An arginine on a loop of the target, a DUF2188 domain-containing protein from Actinomycetes, lies where the two chains of an antibody Fv meet. In the starting design, acidic side chains reach it from the heavy chain and aromatic ones from the light chain. Every structure described here, and every gain, loss or tie, is computed rather than measured.

Target sequence: MAQGDIETYWEDGSWKNRREGSERAFGVGYGTKDEAIAAGRAAAQTDKVEHVIKNQDGTISEKNSYGHDPRNVPG

Starting design: VH: QVQLVQSGAEVKKPGASVKVSCKASGYTKTHSFAHWVRQAPRQGLEWMGEINTKNGRTRLNQKFKDRVTMTRDTSTSTVYMELSSLRSEDTAVYYCARGRGGDALIYWGQGTLVTVSS VL: DIVMTQTPLSLSVTPGQPASISCRSSQSLSDGYPIYVLYWYLHKPGQPPQLLIYEASNRYSGVPDRFSGSGSGTDFTLKISRVEAEDVGVYYCMQTLEYPFTFGGGTKVEIK

That arginine is Arg24. Target residues carry no prefix, while H: and L: mark the binder's heavy and light chains, each numbered sequentially rather than by an antibody scheme. Each design is built on the running best and compared with it, beginning with the starting design.

## Design 1: H:Gly102

The mutation is H: glycine 102 to threonine, in CDR-H3, where the glycine only grazes the target loop from Ala25 to Gly29. The design scores level with the running best and is not kept. Threonine packs against Ala25 through Val28 and hydrogen-bonds to the Gly27 backbone, but neighboring CDR-H3 residues lose main-chain bonds to Gly27 and Gly29. The gains and losses may simply cancel.

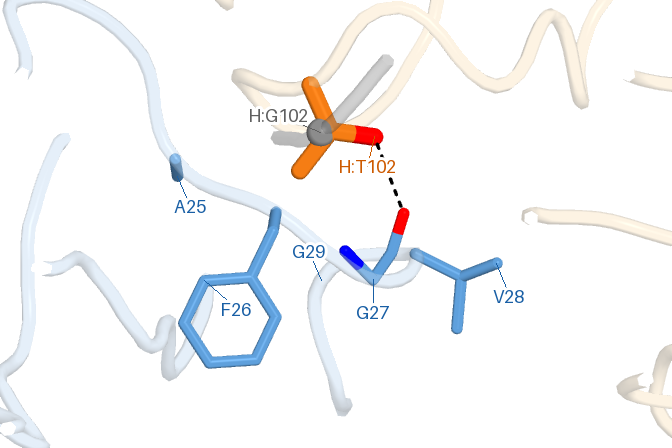
H: glycine 102 to threonine beside Ala25 through Gly29, with the old residue in gray, the new in orange and the target in blue. Throughout, dashed lines are the polar contacts of just the one model drawn; the text goes by what most predictions agree on, which may be fewer bonds.

## Design 2: L:Tyr33

In CDR-L1, L: tyrosine 33 to glutamine replaces a ring that rests on Gly4 and Arg19. The calculation has no clear preference, so tyrosine stays. Glutamine makes no lasting contact with the target, which suggests that the ring contributes little in this version of the loop.

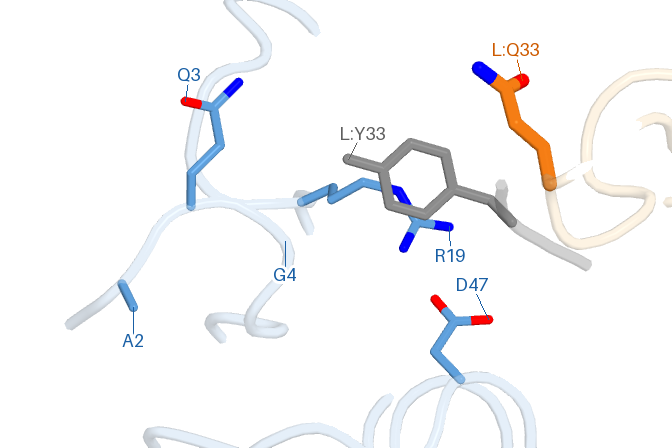
L: tyrosine 33 to glutamine, with Gly4, Arg19 and Asp47.

## Design 3: H:Asn52

H: asparagine 52 to histidine alters a CDR-H2 residue with no consistent target contact. The design scores above the running best and replaces it. Histidine itself only brushes Asp12, but nearby CDR-H1 engages: H:Thr30 hydrogen-bonds to the Gly13 backbone, and H:His31 packs against Asp12 and pairs with its main chain. The benefit is probably indirect, through the seating of the adjacent loop.

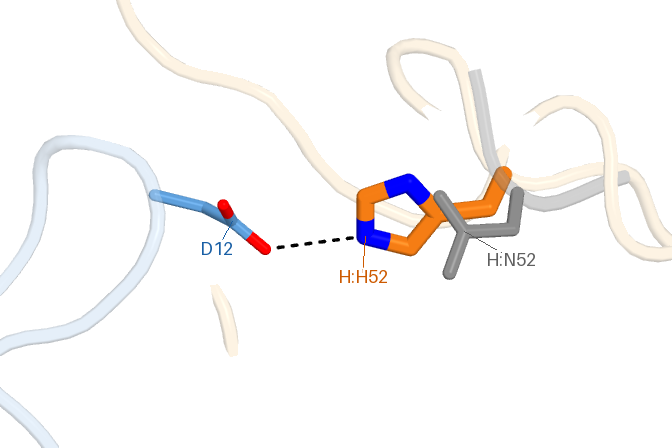
H: asparagine 52 to histidine near Asp12, with the old binder laid onto the new pose.

## Design 4: H:Gly101

H: glycine 101 to serine adds a side chain where CDR-H3 skims Ser14, Lys16, Ala25 and Gly29. This design underperforms in silico and is dropped. Serine packs against Lys16, but H:Arg100 loses hydrogen bonds to Ser14 and Gly29, and H:Thr30 loses its bond to Gly13. Glycine's small size and flexibility may let the loop lie closer to the target.

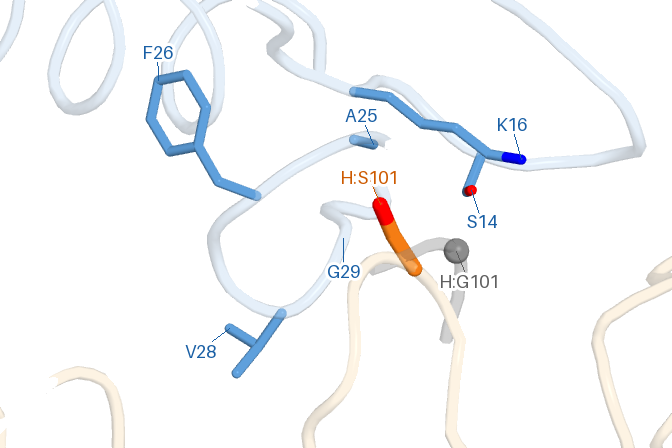
H: glycine 101 to serine among Ser14, Lys16, Ala25 and Gly29.

## Design 5: H:Thr30

H: threonine 30 to serine removes a methyl group from the residue that bonds to the Gly13 backbone. The calculation disfavors it, and threonine remains. Serine still touches Gly13 but makes no hydrogen bond, and the H:Arg100 backbone loses its bond to Ser14. Both side chains carry a hydroxyl, so threonine's branching likely helps to aim it.

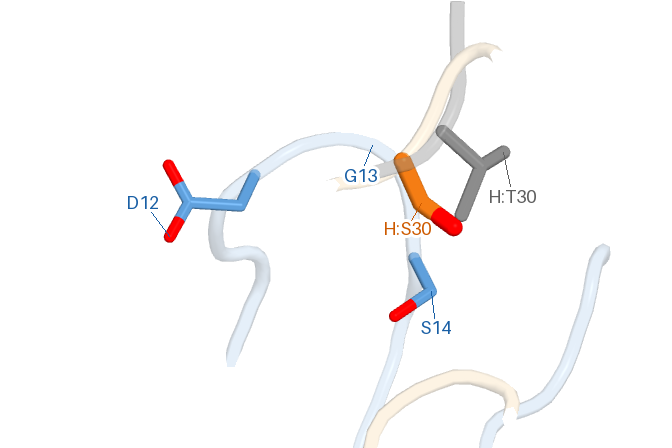
H: threonine 30 to serine beside Asp12, Gly13 and Ser14.

## Design 6: H:Glu50

In CDR-H2, H: glutamate 50 to isoleucine puts a hydrophobic side chain in place of a salt bridge partner of Arg24. By the model, the design is far less likely to bind, and it is discarded. The complex cannot be placed reliably, so its contacts are unknown. A plausible cause is that isoleucine offers nothing to offset the arginine's charge.

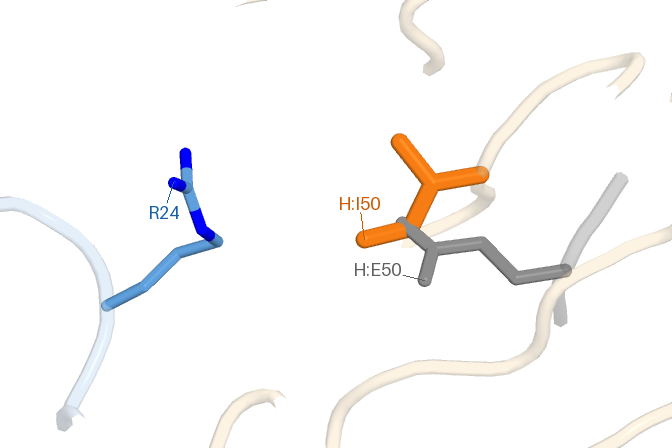
H: glutamate 50 to isoleucine, with Arg24.

## Design 7: H:His31

H: histidine 31 to leucine changes the CDR-H1 residue that lies against Asp12 and bonds with it backbone to backbone. The design scores below the running best, which stands. No trustworthy arrangement of the complex emerges, so contacts cannot explain the result. Leucine has the same backbone groups but may be a poorer neighbor for a charged aspartate.

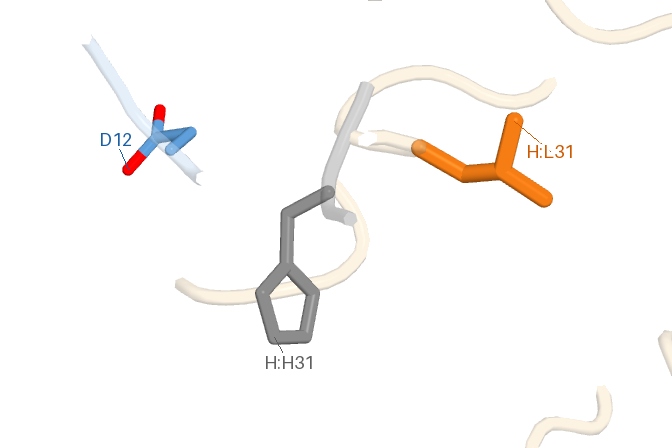
H: histidine 31 to leucine near Asp12, with the variant laid onto the earlier design's pose.

## Design 8: H:Gly102 and L:Val37

H: glycine 102 to threonine returns, together with L: valine 37 to arginine in CDR-L1. The glycine lightly touches Ala25 through Gly29, while the valine has no regular partner on the target. The pair outperforms the running best in silico, and both mutations are carried forward.

Threonine again packs along Ala25 through Val28 and bonds to the Gly27 backbone. L:Arg37 hydrogen-bonds to the backbones of Arg24 and Ala25, although this brings two positive charges close together. H:Glu50 loses its salt bridge to Arg24, H:Phe33 its packing there, and H:Asp103 its main-chain bond to Gly27. The new grip on the loop apparently outweighs these costs. Threonine alone is neutral in Design 1, which hints at a role for the arginine, but that mutation is not tested separately.

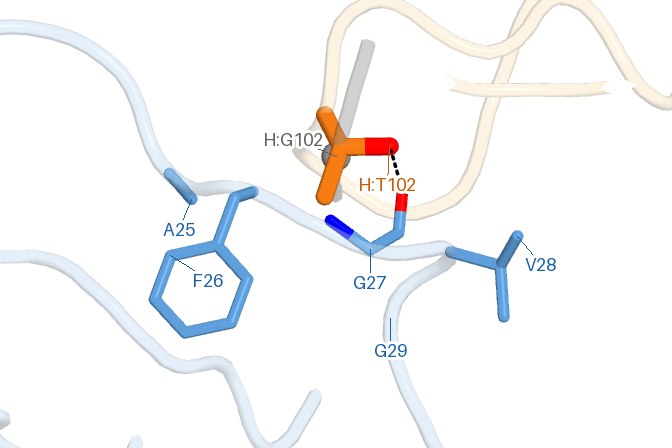
H: glycine 102 to threonine along Ala25 through Gly29.

## Design 9: H:Arg100 and H:Asp103

This design combines H: arginine 100 to threonine with H: aspartate 103 to leucine. The arginine packs against Gly29 and bonds to Ser14 through its own backbone, and the aspartate forms a salt bridge with Arg24. The pair is predicted to destabilize the complex severely and is not kept. The model finds no dependable binding geometry. Losing a charge partner for Arg24 is a reasonable suspect, but either mutation could contribute.

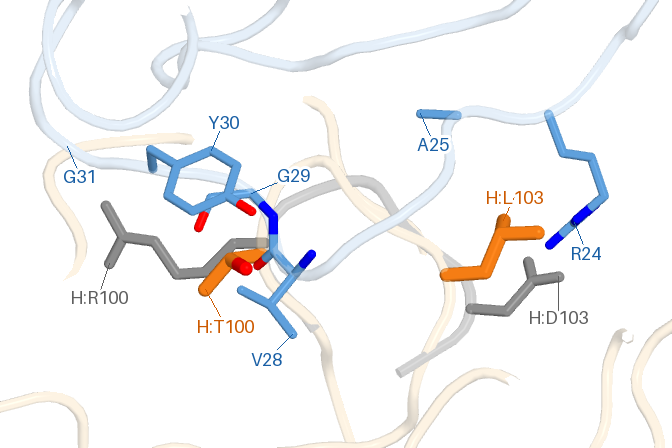
H: arginine 100 to threonine and H: aspartate 103 to leucine near Arg24 and Gly29, with the variant laid onto the earlier design's pose.

## Design 10: L:Glu55

L: glutamate 55 to arginine reverses the charge of a CDR-L2 residue that leans on Phe26 and hydrogen-bonds to the Gly27 backbone. The design scores far below the running best and is set aside. Its placement on the target is too uncertain to interpret. Arginine cannot accept a hydrogen bond from a backbone amide as glutamate can, and it may also be too long for the space.

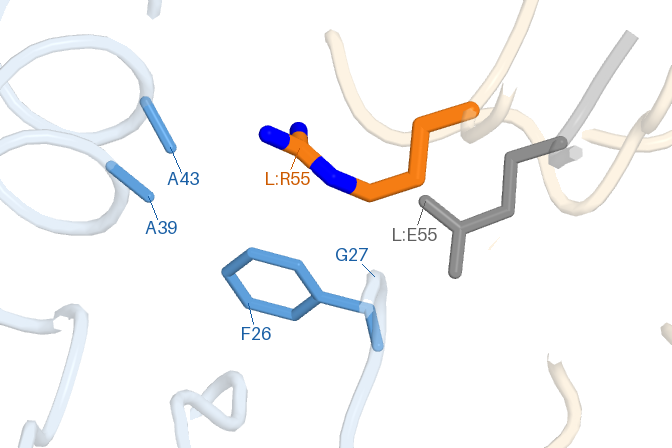
L: glutamate 55 to arginine, with Phe26, Gly27, Ala39 and Ala43.

## Design 11: L:Tyr54

L: tyrosine 54 to valine changes a framework residue that covers Gly27 and Val28. The model rates this design less likely to bind, so tyrosine is retained. Valine still meets Gly27 but no longer reaches Val28. A broad ring probably suits this stretch because glycine leaves the target's main chain open to flat packing.

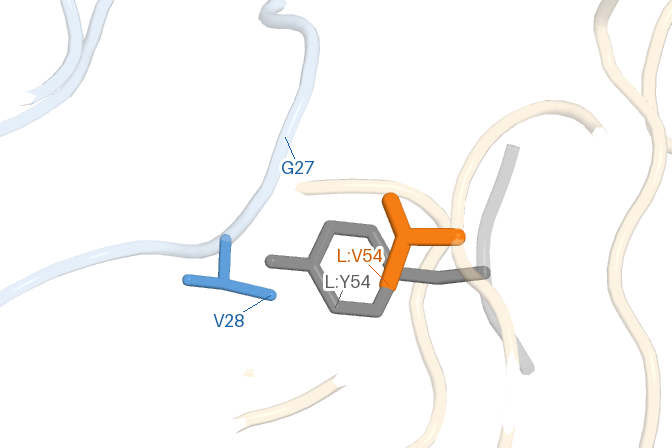
L: tyrosine 54 to valine beside Gly27 and Val28.

## Design 12: L:Pro34

In CDR-L1, L: proline 34 to serine replaces a residue in glancing contact with Arg19 and Asp47. The calculation strongly favors this design, and it becomes the running best.

Serine hydrogen-bonds to Asp47, on a target helix, through both its backbone and its side chain. Proline has neither an amide hydrogen nor a hydroxyl to offer a carboxylate, which likely explains much of the gain. The surrounding loop also engages: L:Asp31 forms a salt bridge with Arg19, and L:Tyr33 picks up packing against Gly4 and Asp47. Elsewhere, H:Thr30 gives up its bond to Gly13.

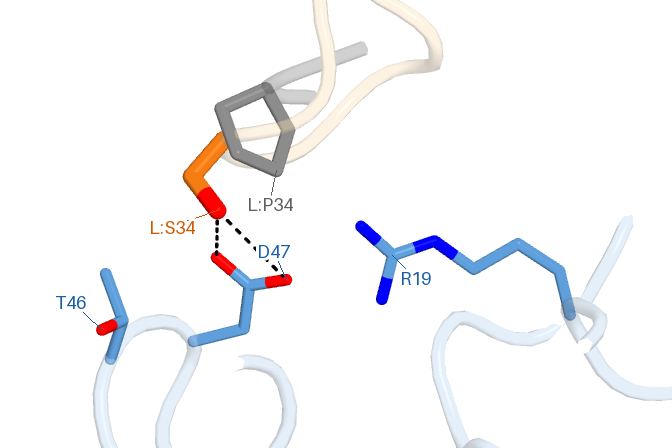
L: proline 34 to serine, with Arg19, Thr46 and Asp47.

## Design 13: H:Asp103

H: aspartate 103 to leucine now appears alone, exchanging a salt bridge partner of Arg24 for a nonpolar residue of similar shape. The design underperforms by a wide margin in silico and is dropped. Leucine merely grazes Gly27 and Val28. Although H:Thr102 gains contact with Lys16, H:His31 and H:Arg100 lose backbone bonds to Asp12 and Ser14, respectively. The charge pair may help position the wider heavy-chain interface.

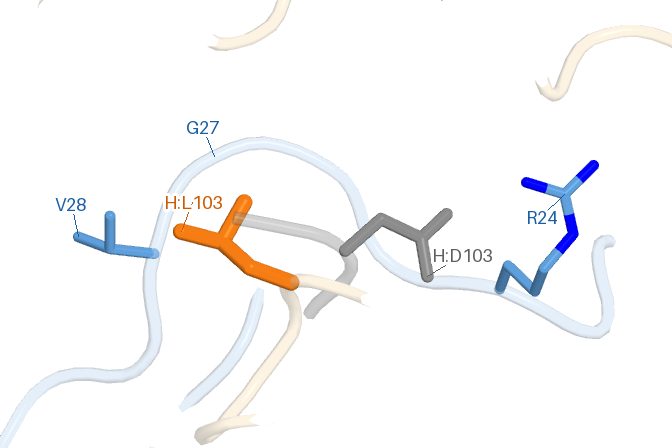
H: aspartate 103 to leucine, with Arg24, Gly27 and Val28.

## Design 14: H:Asp103 again

H: aspartate 103 to glycine removes the side chain facing Arg24 altogether. The result scores far below the running best, so aspartate stays. Glycine hardly reaches Arg24, the same backbone bonds disappear, and new contacts, including a salt bridge from H:Arg59 to Glu23, do not compensate. Since bulky and tiny replacements both fare poorly, the missing carboxylate is the likeliest cause.

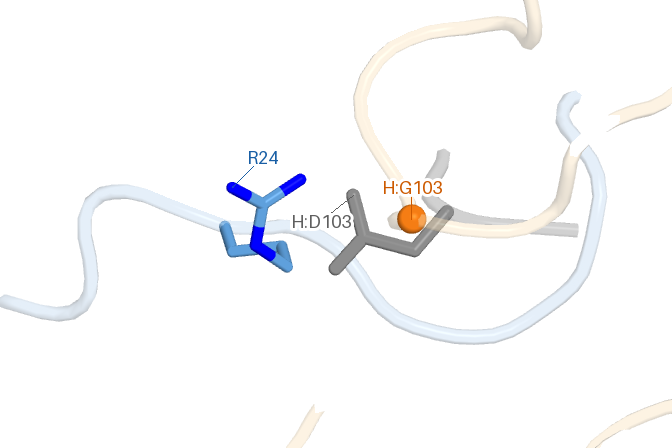
H: aspartate 103 to glycine beside Arg24.

## Design 15: L:Tyr33 again

L: tyrosine 33 to serine shortens a residue that now lies against Gly4, Arg19, Asp47 and Val49. The calculation strongly disfavors the mutation, and it is not adopted. Serine touches and hydrogen-bonds to Arg19 alone, while L:Asp31 loses its salt bridge and L:Ser34 its backbone bond to Asp47. Compare Design 2, where losing the ring makes little difference. The replacements differ, but the ring seems to matter more once L:Ser34 ties the loop to the helix.

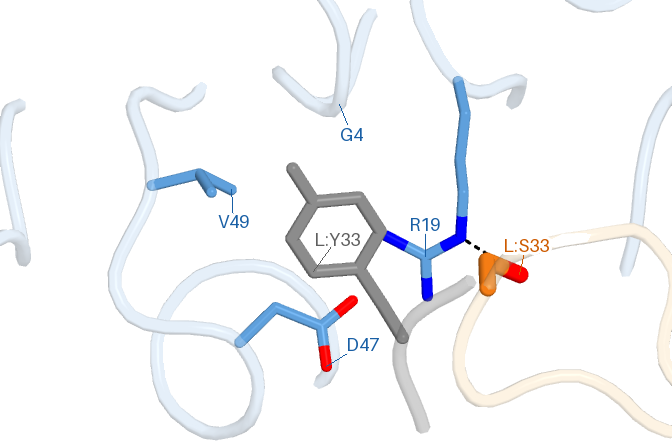
L: tyrosine 33 to serine among Gly4, Arg19, Asp47 and Val49.

## Design 16: L:Asp31

L: aspartate 31 to tryptophan places a large ring where CDR-L1 forms a salt bridge with Arg19. The mutation is predicted to destabilize the complex and is left behind. Tryptophan packs against Arg19 and Ser22, and H:His52 gains a hydrogen bond to Asp12. Aromatic rings can pair well with arginine, but here an opposite charge appears to be worth more.

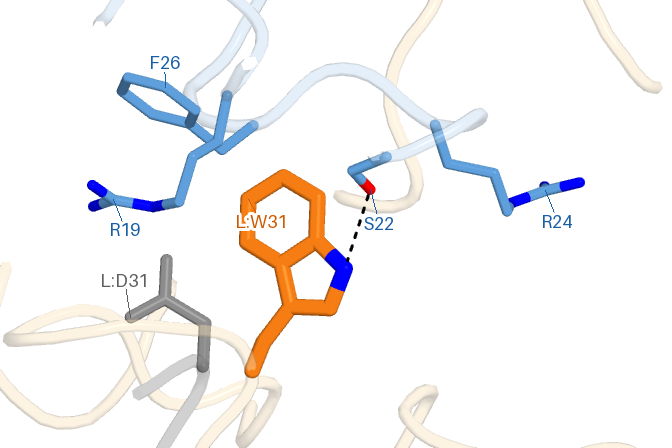
L: aspartate 31 to tryptophan, with Arg19 and Ser22.

## Design 17: H:His52 and H:Ala104

H: histidine 52 to leucine accompanies H: alanine 104 to tyrosine. The histidine brushes Asp12, and the alanine makes faint contact with Gly27 and Val28. This design scores below the running best, and neither mutation is kept. Leucine finds no steady partner, while tyrosine hydrogen-bonds to the Gly27 backbone. H:His31 and H:Arg100 rearrange their bonds, and H:Lys54 loses its salt bridge to Asp12. That disturbance may explain the decline, though it cannot be assigned to either mutation.

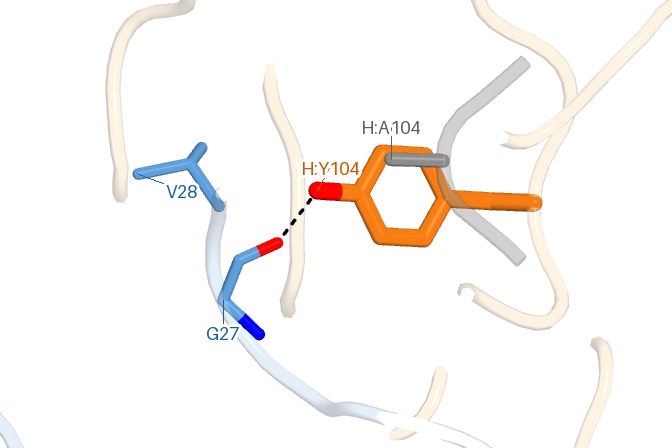
H: alanine 104 to tyrosine near Gly27 and Val28, with the old binder laid onto the new pose.

## Design 18: H:Thr102 and L:Tyr33

H: threonine 102 to isoleucine is paired with L: tyrosine 33 to asparagine. The threonine packs along Ala25 through Val28 and bonds to the Gly27 backbone, while the tyrosine spans Gly4, Arg19, Asp47 and Val49. The design is much less likely to bind, by the model, and the running best stands. Isoleucine loses the hydrogen bond and the Phe26 contact, and asparagine reaches only Arg19. Either loss, or both, could be responsible.

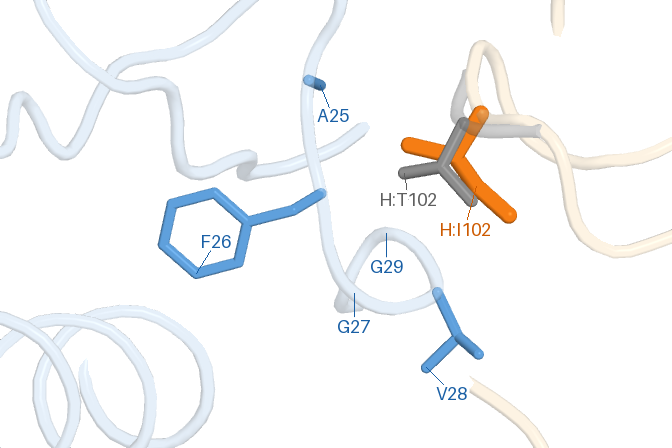
H: threonine 102 to isoleucine along Ala25 through Gly29.

## What the target favors

The best design overall comes from Design 12 and scores far above the start. It carries H: asparagine 52 to histidine, H: glycine 102 to threonine, L: proline 34 to serine and L: valine 37 to arginine. Its interface is predicted with confidence and shows H:Glu50 and H:Phe33 back in contact with Arg24.

Final design: VH: QVQLVQSGAEVKKPGASVKVSCKASGYTKTHSFAHWVRQAPRQGLEWMGEIHTKNGRTRLNQKFKDRVTMTRDTSTSTVYMELSSLRSEDTAVYYCARGRGTDALIYWGQGTLVTVSS VL: DIVMTQTPLSLSVTPGQPASISCRSSQSLSDGYSIYRLYWYLHKPGQPPQLLIYEASNRYSGVPDRFSGSGSGTDFTLKISRVEAEDVGVYYCMQTLEYPFTFGGGTKVEIK

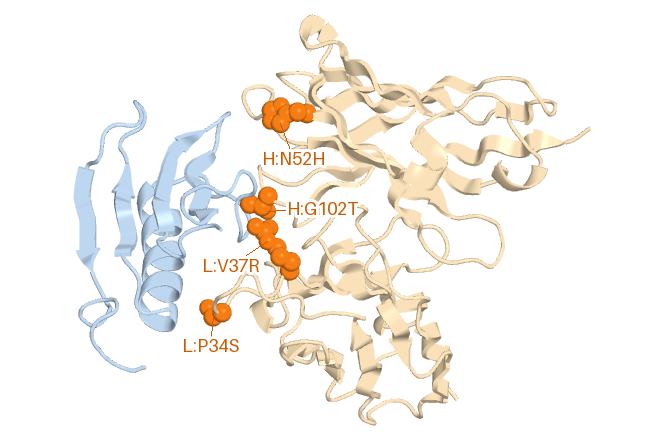
The whole final complex, with the target in pale blue, the binder in pale orange and the side chains that differ from the start as orange spheres.

The predictions favor acidic partners for the target's arginines: H:Glu50 and H:Asp103 for Arg24, and L:Asp31 for Arg19. Along the loop from Arg24 to Gly29, they favor side chains that hydrogen-bond to exposed backbone, namely L:Glu55 and the combination of H:Thr102 with L:Arg37. A broad ring at L:54 and a glycine at H:101 complete that surface.

At the helix, the model prefers a small hydrogen-bond donor at L:34 facing Asp47, with the ring of L:Tyr33 beside it. Near Asp12 and Gly13, it prefers the polar set of H:Thr30, H:His31 and H:His52, with H:Lys54 supplying a countercharge.

The calculations argue against removing or reversing the interface's negative charges, shrinking well-packed tyrosines, and gaining a local contact at the expense of neighboring backbone hydrogen bonds.